# Designing a minibinder against a Conyzicola HTH arsR-type domain-containing protein

Target sequence: MVNAFKVLSHPIRFRIVEILASGEHRSGTLSDAITGNYGVSRAGVSKHLAILRNEGWIDYHGDASSRWYFLTSEVWSKIDVDVSWLKYLWERRSNYIGE

Starting binder sequence: DEEEEENELIEAILEFLAKFLVRLEEDSDDDNLVEDFVDSFAEYLKKNVKSKKLQKILRDLFINLVMAFVDIYDEDEEQ

Predicted structure:
């Protein structure tokens, strides 16, 4: 399983998640918002959508000509798990500092 | 039988990739290009591969191959 930090580390994938945090959008709308700003083709945007969907971060409804993308409900728990792991390690560090 | 099934899977992967490369050359401005091929390949895997673990491995492989070609086409990280 790829952790949330790795998924979000690519600027385009982070931007897709930002856009979808505000609501559902069609693939064409996502491509319009990204291609000019990041210097990628529409196929490049479609690639990042496929990566995010394969990792369970987004999904779509509609048919192949009218895909409406949305964040899955699991996205926040995926982020929280990885953040919580780092916080767990931070919390335990004080046992060795000798406070 | 196992070798024949493996050969059929390999041939299918190559056919999907070949068709993808033709479409990438002809129509890289298609918003749905990669997702259409990923969905089509995933559907093929559901019908022809029983193991869900193997389905995921092959789907990840296909996506990685597609990603490499799209990255070459776009030159997005180096330009």

All structures and effects on binding were computed rather than measured.

## The binder's loop and second helix

The first variant carried S28A/D31E. In the binder's loop, S28 made a backbone hydrogen bond with target A43, while D31 lay against target S27 and G28, hydrogen-bonded to S31 and S46, and formed a salt bridge with R42. The predicted effect on binding was a probable wash, so the starting design remained the parent. A28 kept the backbone bond, which needs no particular side chain, and E31 kept the salt bridge but lost the bond to target S31.

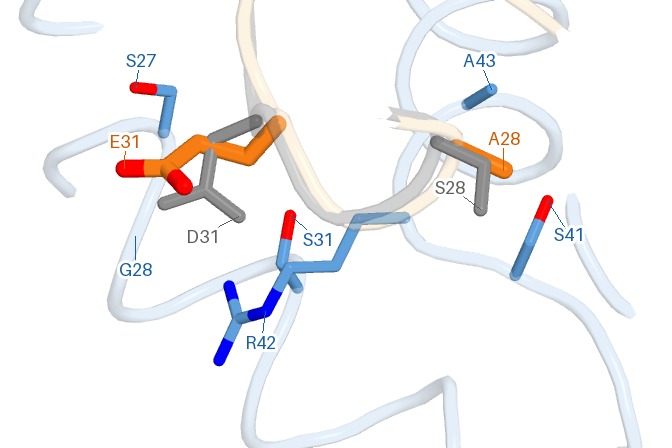
S28A/D31E near target S27, S31, R42 and A43, with old side chains gray, new ones orange and target residues blue. Throughout, dashed lines are the polar contacts of just the one model drawn; the text counts only contacts that most of the models share.

Next came E35Q/D39E/R59K. Binder E35 and D39 both paired with target R53, D39 also reached target R67 and Y60, and binder R59 hydrogen-bonded to target N54. The modelled hold on the target was looser than the parent's. The variant could not be placed reliably, so its contacts were unknown. Even conservative substitutions may disturb a fit when combined.

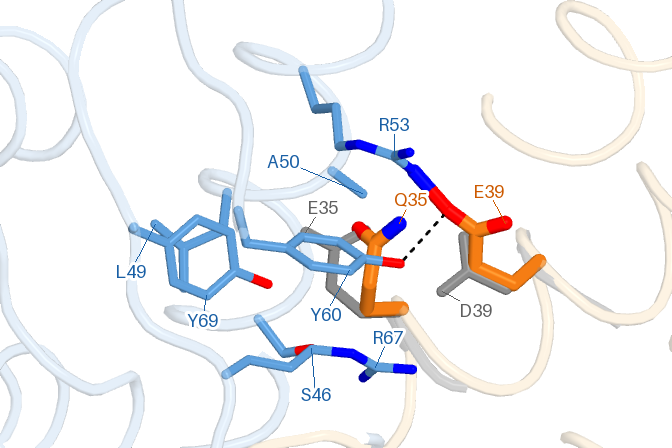
E35Q/D39E with target R53, Y60, R67 and Y69.

S28R/D31N/N32H changed the same loop positions along with N32, which hydrogen-bonded to target S27 and R67. This variant was expected to bind about as tightly as the parent, which was retained. N31 replaced the salt bridge to target R42 with a hydrogen bond, suggesting that charge was dispensable here. H32 still bonded to target S27 and rested against R67.

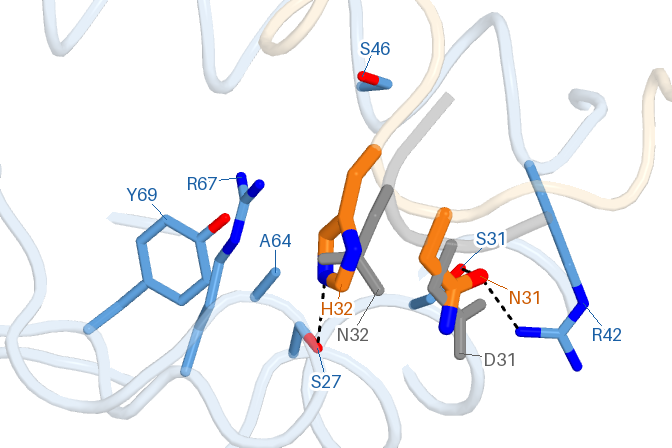
D31N/N32H with target S27, S31, R42 and R67.

D31I/E35H/E77D replaced the acids paired with target R42 and R53, plus E77, which had no stable contact. The binder ended up with worse predicted binding than the parent. No dependable complex emerged, leaving the responsible substitution unclear.

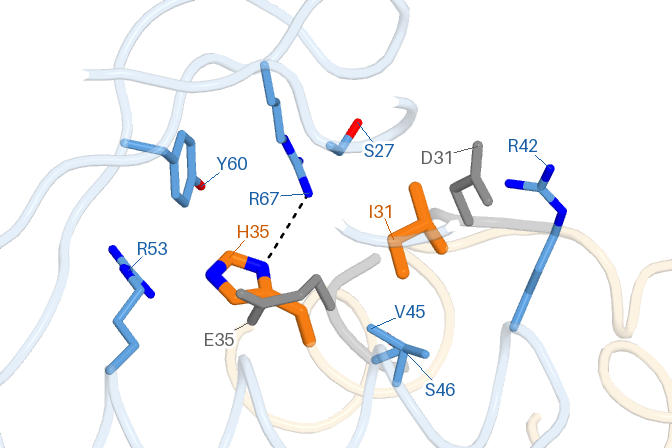
D31I/E35H with target S27, R42, S46 and R53.

In E35V/I63V, both new residues were valines. Besides pairing with target R53, E35 had touched target A50 and hydrogen-bonded to Y69 and, through its backbone, S46. Binder I63, in the third helix, leaned on target N54. The substitutions rendered the binder far stickier in the prediction, and this variant became the parent.

V35 kept the backbone bond and nestled against target L49, A50 and Y60, while V63 still touched target N54. A small hydrophobic side chain probably suited that largely nonpolar patch better than glutamate, whose charge is costly to remove from water. Neither substitution was tested alone, however.

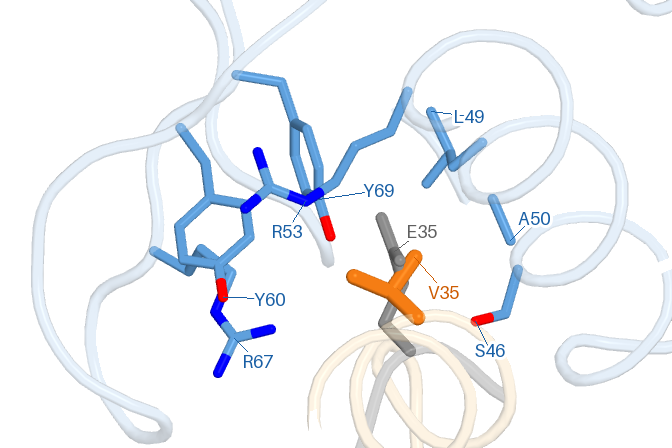
E35V with target L49, A50, R53 and Y60.

N32S/V35T/R59S altered that valine, N32 (touching target S27, R67 and Y69) and R59 (bonded to target N54). With these substitutions, the binder was predicted to bind far less tightly than the new parent. Its placement was uncertain. Threonine resembles valine in shape but swaps a methyl for a hydroxyl, plausibly a poor match for the nonpolar patch.

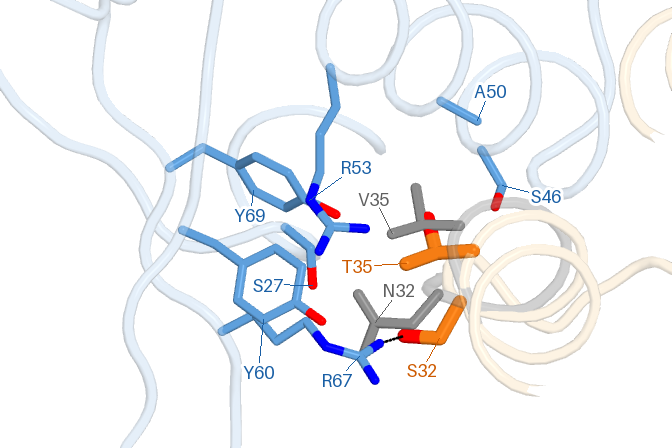
N32S/V35T with target S27, A50, Y60 and R67.

N32S/V35T/K56L repeated two of those substitutions, spared R59, and replaced K56, which touched target M1. The computed verdict was a probable large impairment, again without a reliable complex. These two variants cast suspicion on their shared N32S/V35T, but could not separate its members.

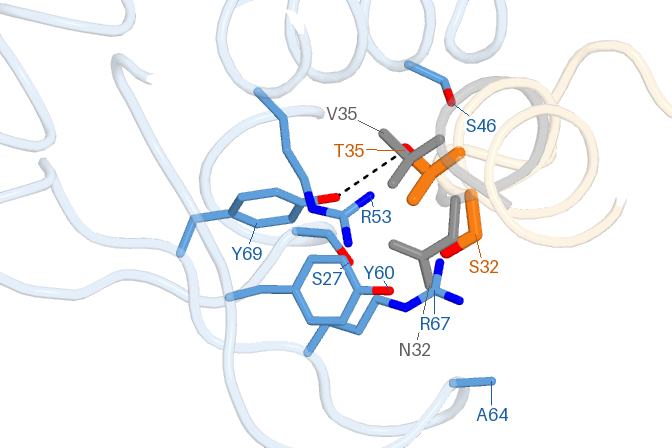
N32S/V35T with target S27, Y60, R67 and Y69.

## The periphery and the helical face

In I10K/R23A/E78N, binder I10 and R23 had no stable target contacts, and E78 only grazed target G39. The predicted hold was tighter, and all three substitutions passed into the new parent. N78 hydrogen-bonded to the backbone of target G39, although binder S28 lost its bond to target A43. The new bond may have helped, but K10 and A23, still without contacts, could have acted indirectly.

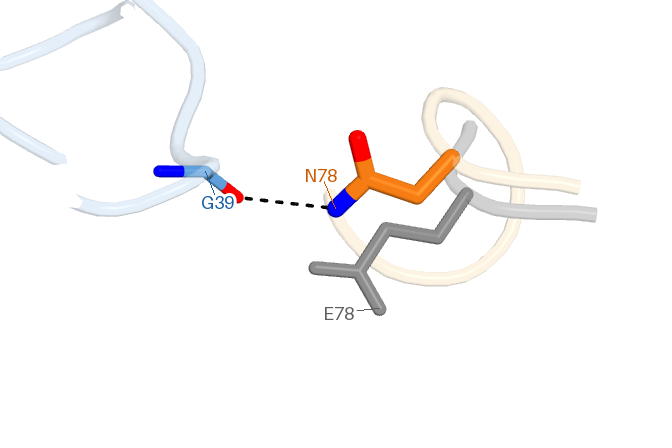
E78N with target G39.

D60E/V63A/M67S changed the third helix. D60 hydrogen-bonded to target N54 near the like-charged E55, V63 touched that same asparagine, and M67 lay against target K47 and I51. The models suggested that this variant might well bind as tightly as the parent, which was kept. E60 and A63 made no lasting contacts and S67 touched only target K47, so the lost interactions probably contributed little.

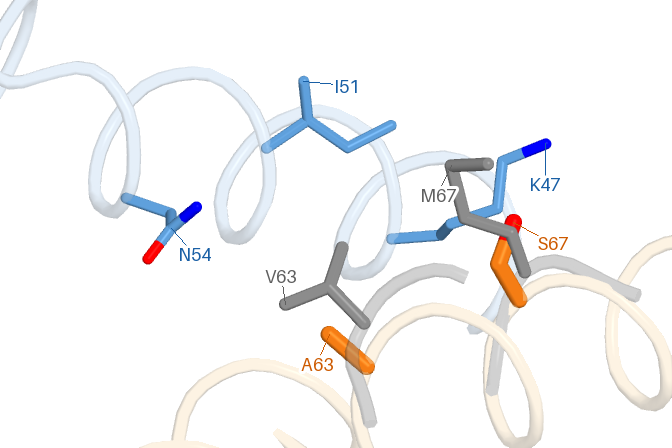
V63A/M67S with target K47, I51 and N54.

V34I/R59I replaced V34, seated against target S46, K47 and A50, and R59, bonded to target N54. The binder ended up binding far worse than the parent in the prediction. I34 touched target A43 instead of A50, I59 merely brushed target N54, and binder V63, Y73 and D74 also lost contacts. Extra bulk at position 34 may have shifted the binder, although losing the arginine could also have mattered.

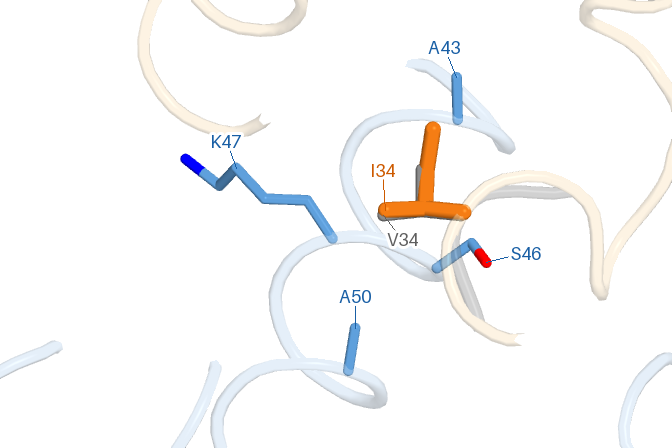
V34I with target A43, S46, K47 and A50.

## The loop beside target R42

D1S/D31E/M67A involved D1, which had no stable contact, D31, which met target S27, S31 and R42, and M67, which touched target K47 and I51. Together they made the modelled binder stickier, and this variant became the parent. E31 kept the salt bridge and added hydrogen bonds to target S27 and, through its backbone, S46. A67 touched only target K47, while binder V63 reached target I51 and binder S28 regained target A43. Because D31E had brought no gain in the first variant, repacking around the smaller alanine was another plausible cause.

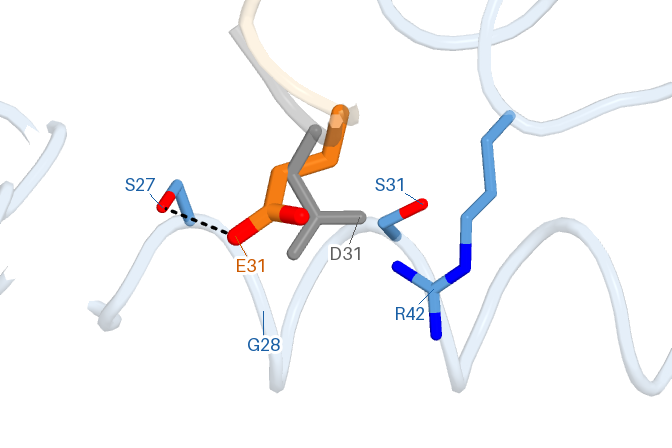
D31E with target S27, G28, S31 and R42.

E31D/E77Q restored aspartate opposite target R42 and neutralized the noncontacting E77. The binder appeared, in the models, to bind just as tightly, and the parent stood. D31 kept the salt bridge, and binder N32 took over hydrogen bonding to target S27. This argued against crediting E31 alone for the preceding gain.

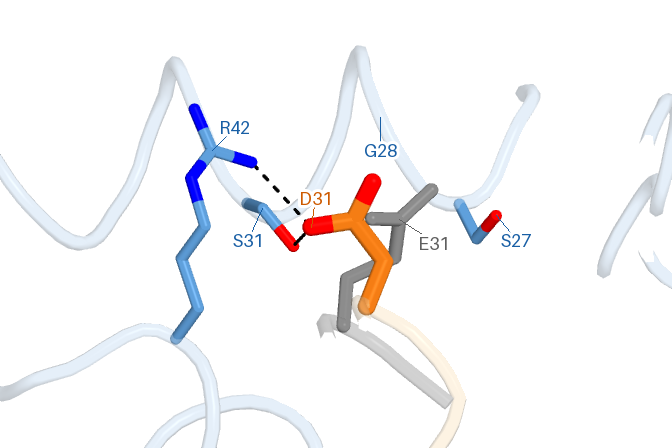
E31D with target S27, G28, S31 and R42.

E31P/F69E/E77Q removed the acid facing target R42 and changed two residues without stable contacts. The prediction was a probable wash, leaving the parent in place. P31 touched target S27 and kept the backbone bond to S46, while binder D29 settled against target R42. Again, the salt bridge seemed optional.

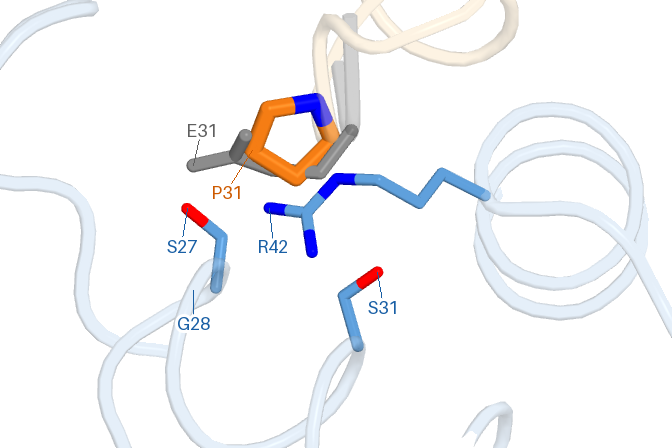
E31P with target S27, G28, S31 and R42.

## The helices facing target K47 and R53

In D39L/K56R/E77A, the old D39 paired with target R53 and hydrogen-bonded to Y60. Binder K56 skimmed target E55, and binder E77 had no regular partner. The computed hold was far looser than the parent's. L39 scarcely reached target R53 and Y60, while R56 formed a salt bridge with target E55. Leucine can reproduce neither of aspartate's polar interactions, and that loss probably outweighed the new bridge.

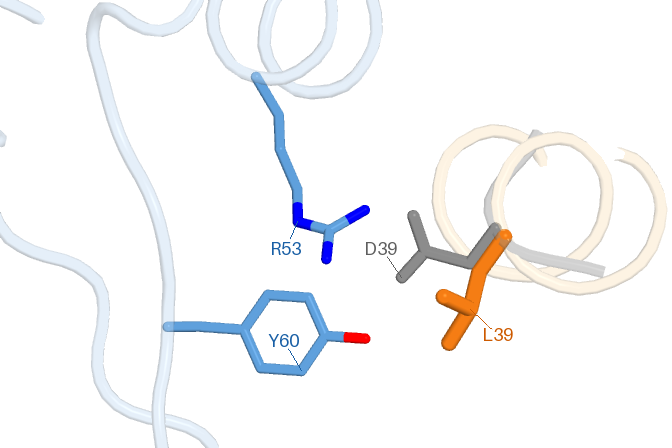
D39L with target R53 and Y60.

N32H/V34E/D74K replaced N32, bonded to target R67, V34, lying against target S46, K47 and A50, and D74, bonded to target S41. This variant was expected to bind far less tightly than the parent. No trustworthy arrangement was found. Since N32H had been tolerated earlier, burying a charge at position 34 or reversing one at 74 seemed likelier causes.

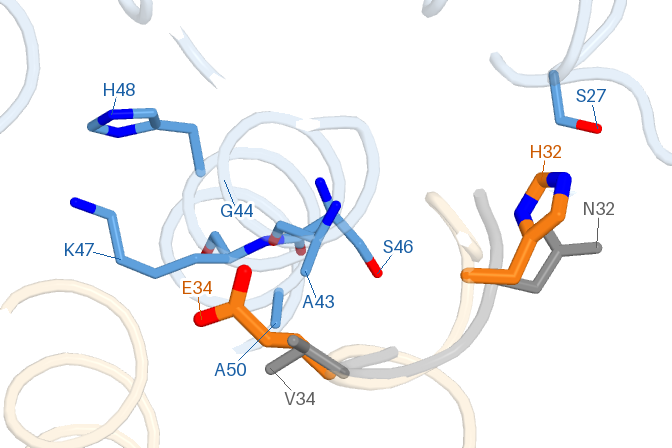
N32H/V34E, overlaid on the parent's bound position, with target S27, S46, K47 and A50.

E31Q/V34L/D60E changed the partner of target R42, the valine against target S46, K47 and A50, and the aspartate bonded to target N54. Predicted binding ended up worse than the parent's. Q31 hydrogen-bonded to target R42, but L34 missed target A50 and E60 lost target N54. Neutral residues at 31 and D60E had been tolerated before, so the larger leucine was the likeliest cause.

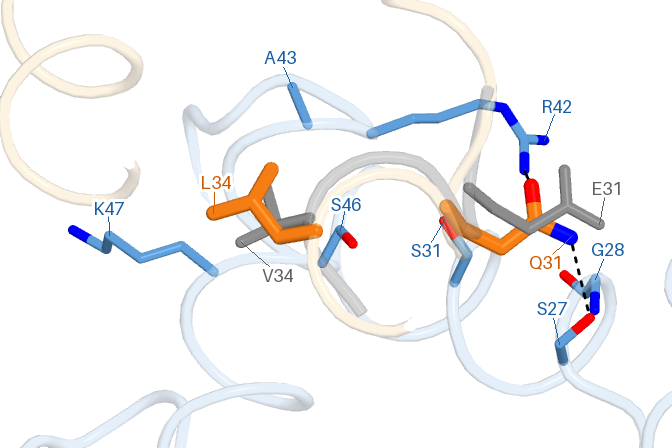
E31Q/V34L with target S27, R42, S46 and K47.

## The whole interface

The best design carried D1S/I10K/R23A/D31E/E35V/I63V/M67A/E78N and was predicted to bind far better than the start.

Final binder sequence: SEEEEENELKEAILEFLAKFLVALEEDSDDENLVVDFVDSFAEYLKKNVKSKKLQKILRDLFVNLVAAFVDIYDEDENQ

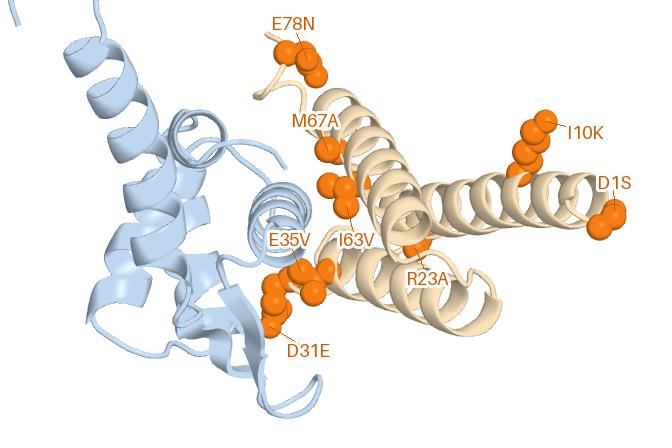
The final complex, with the target pale blue, the binder pale orange and side chains differing from the start as orange spheres.

The predictions favored small hydrophobic side chains at binder positions 34 and 35, where valines together covered target K47, L49, A50 and Y60 and their backbones bonded to S46. They also favored aspartate at binder position 39, facing target R53 and Y60. Around this center, the best design kept polar links from binder N32 and D36 to target R67, R59 to target N54, D71 to target K47, and D74 to target S41. Binder positions 28 and 31 accepted varied chemistry, and 63 and 67 accepted smaller residues.

Because substitutions always came in groups, these preferences remained inferences. The predictions argued against larger or charged residues at binder position 34, polar ones at 35 and leucine at 39, and suggested caution with serine at 32 or replacing R59 or D74.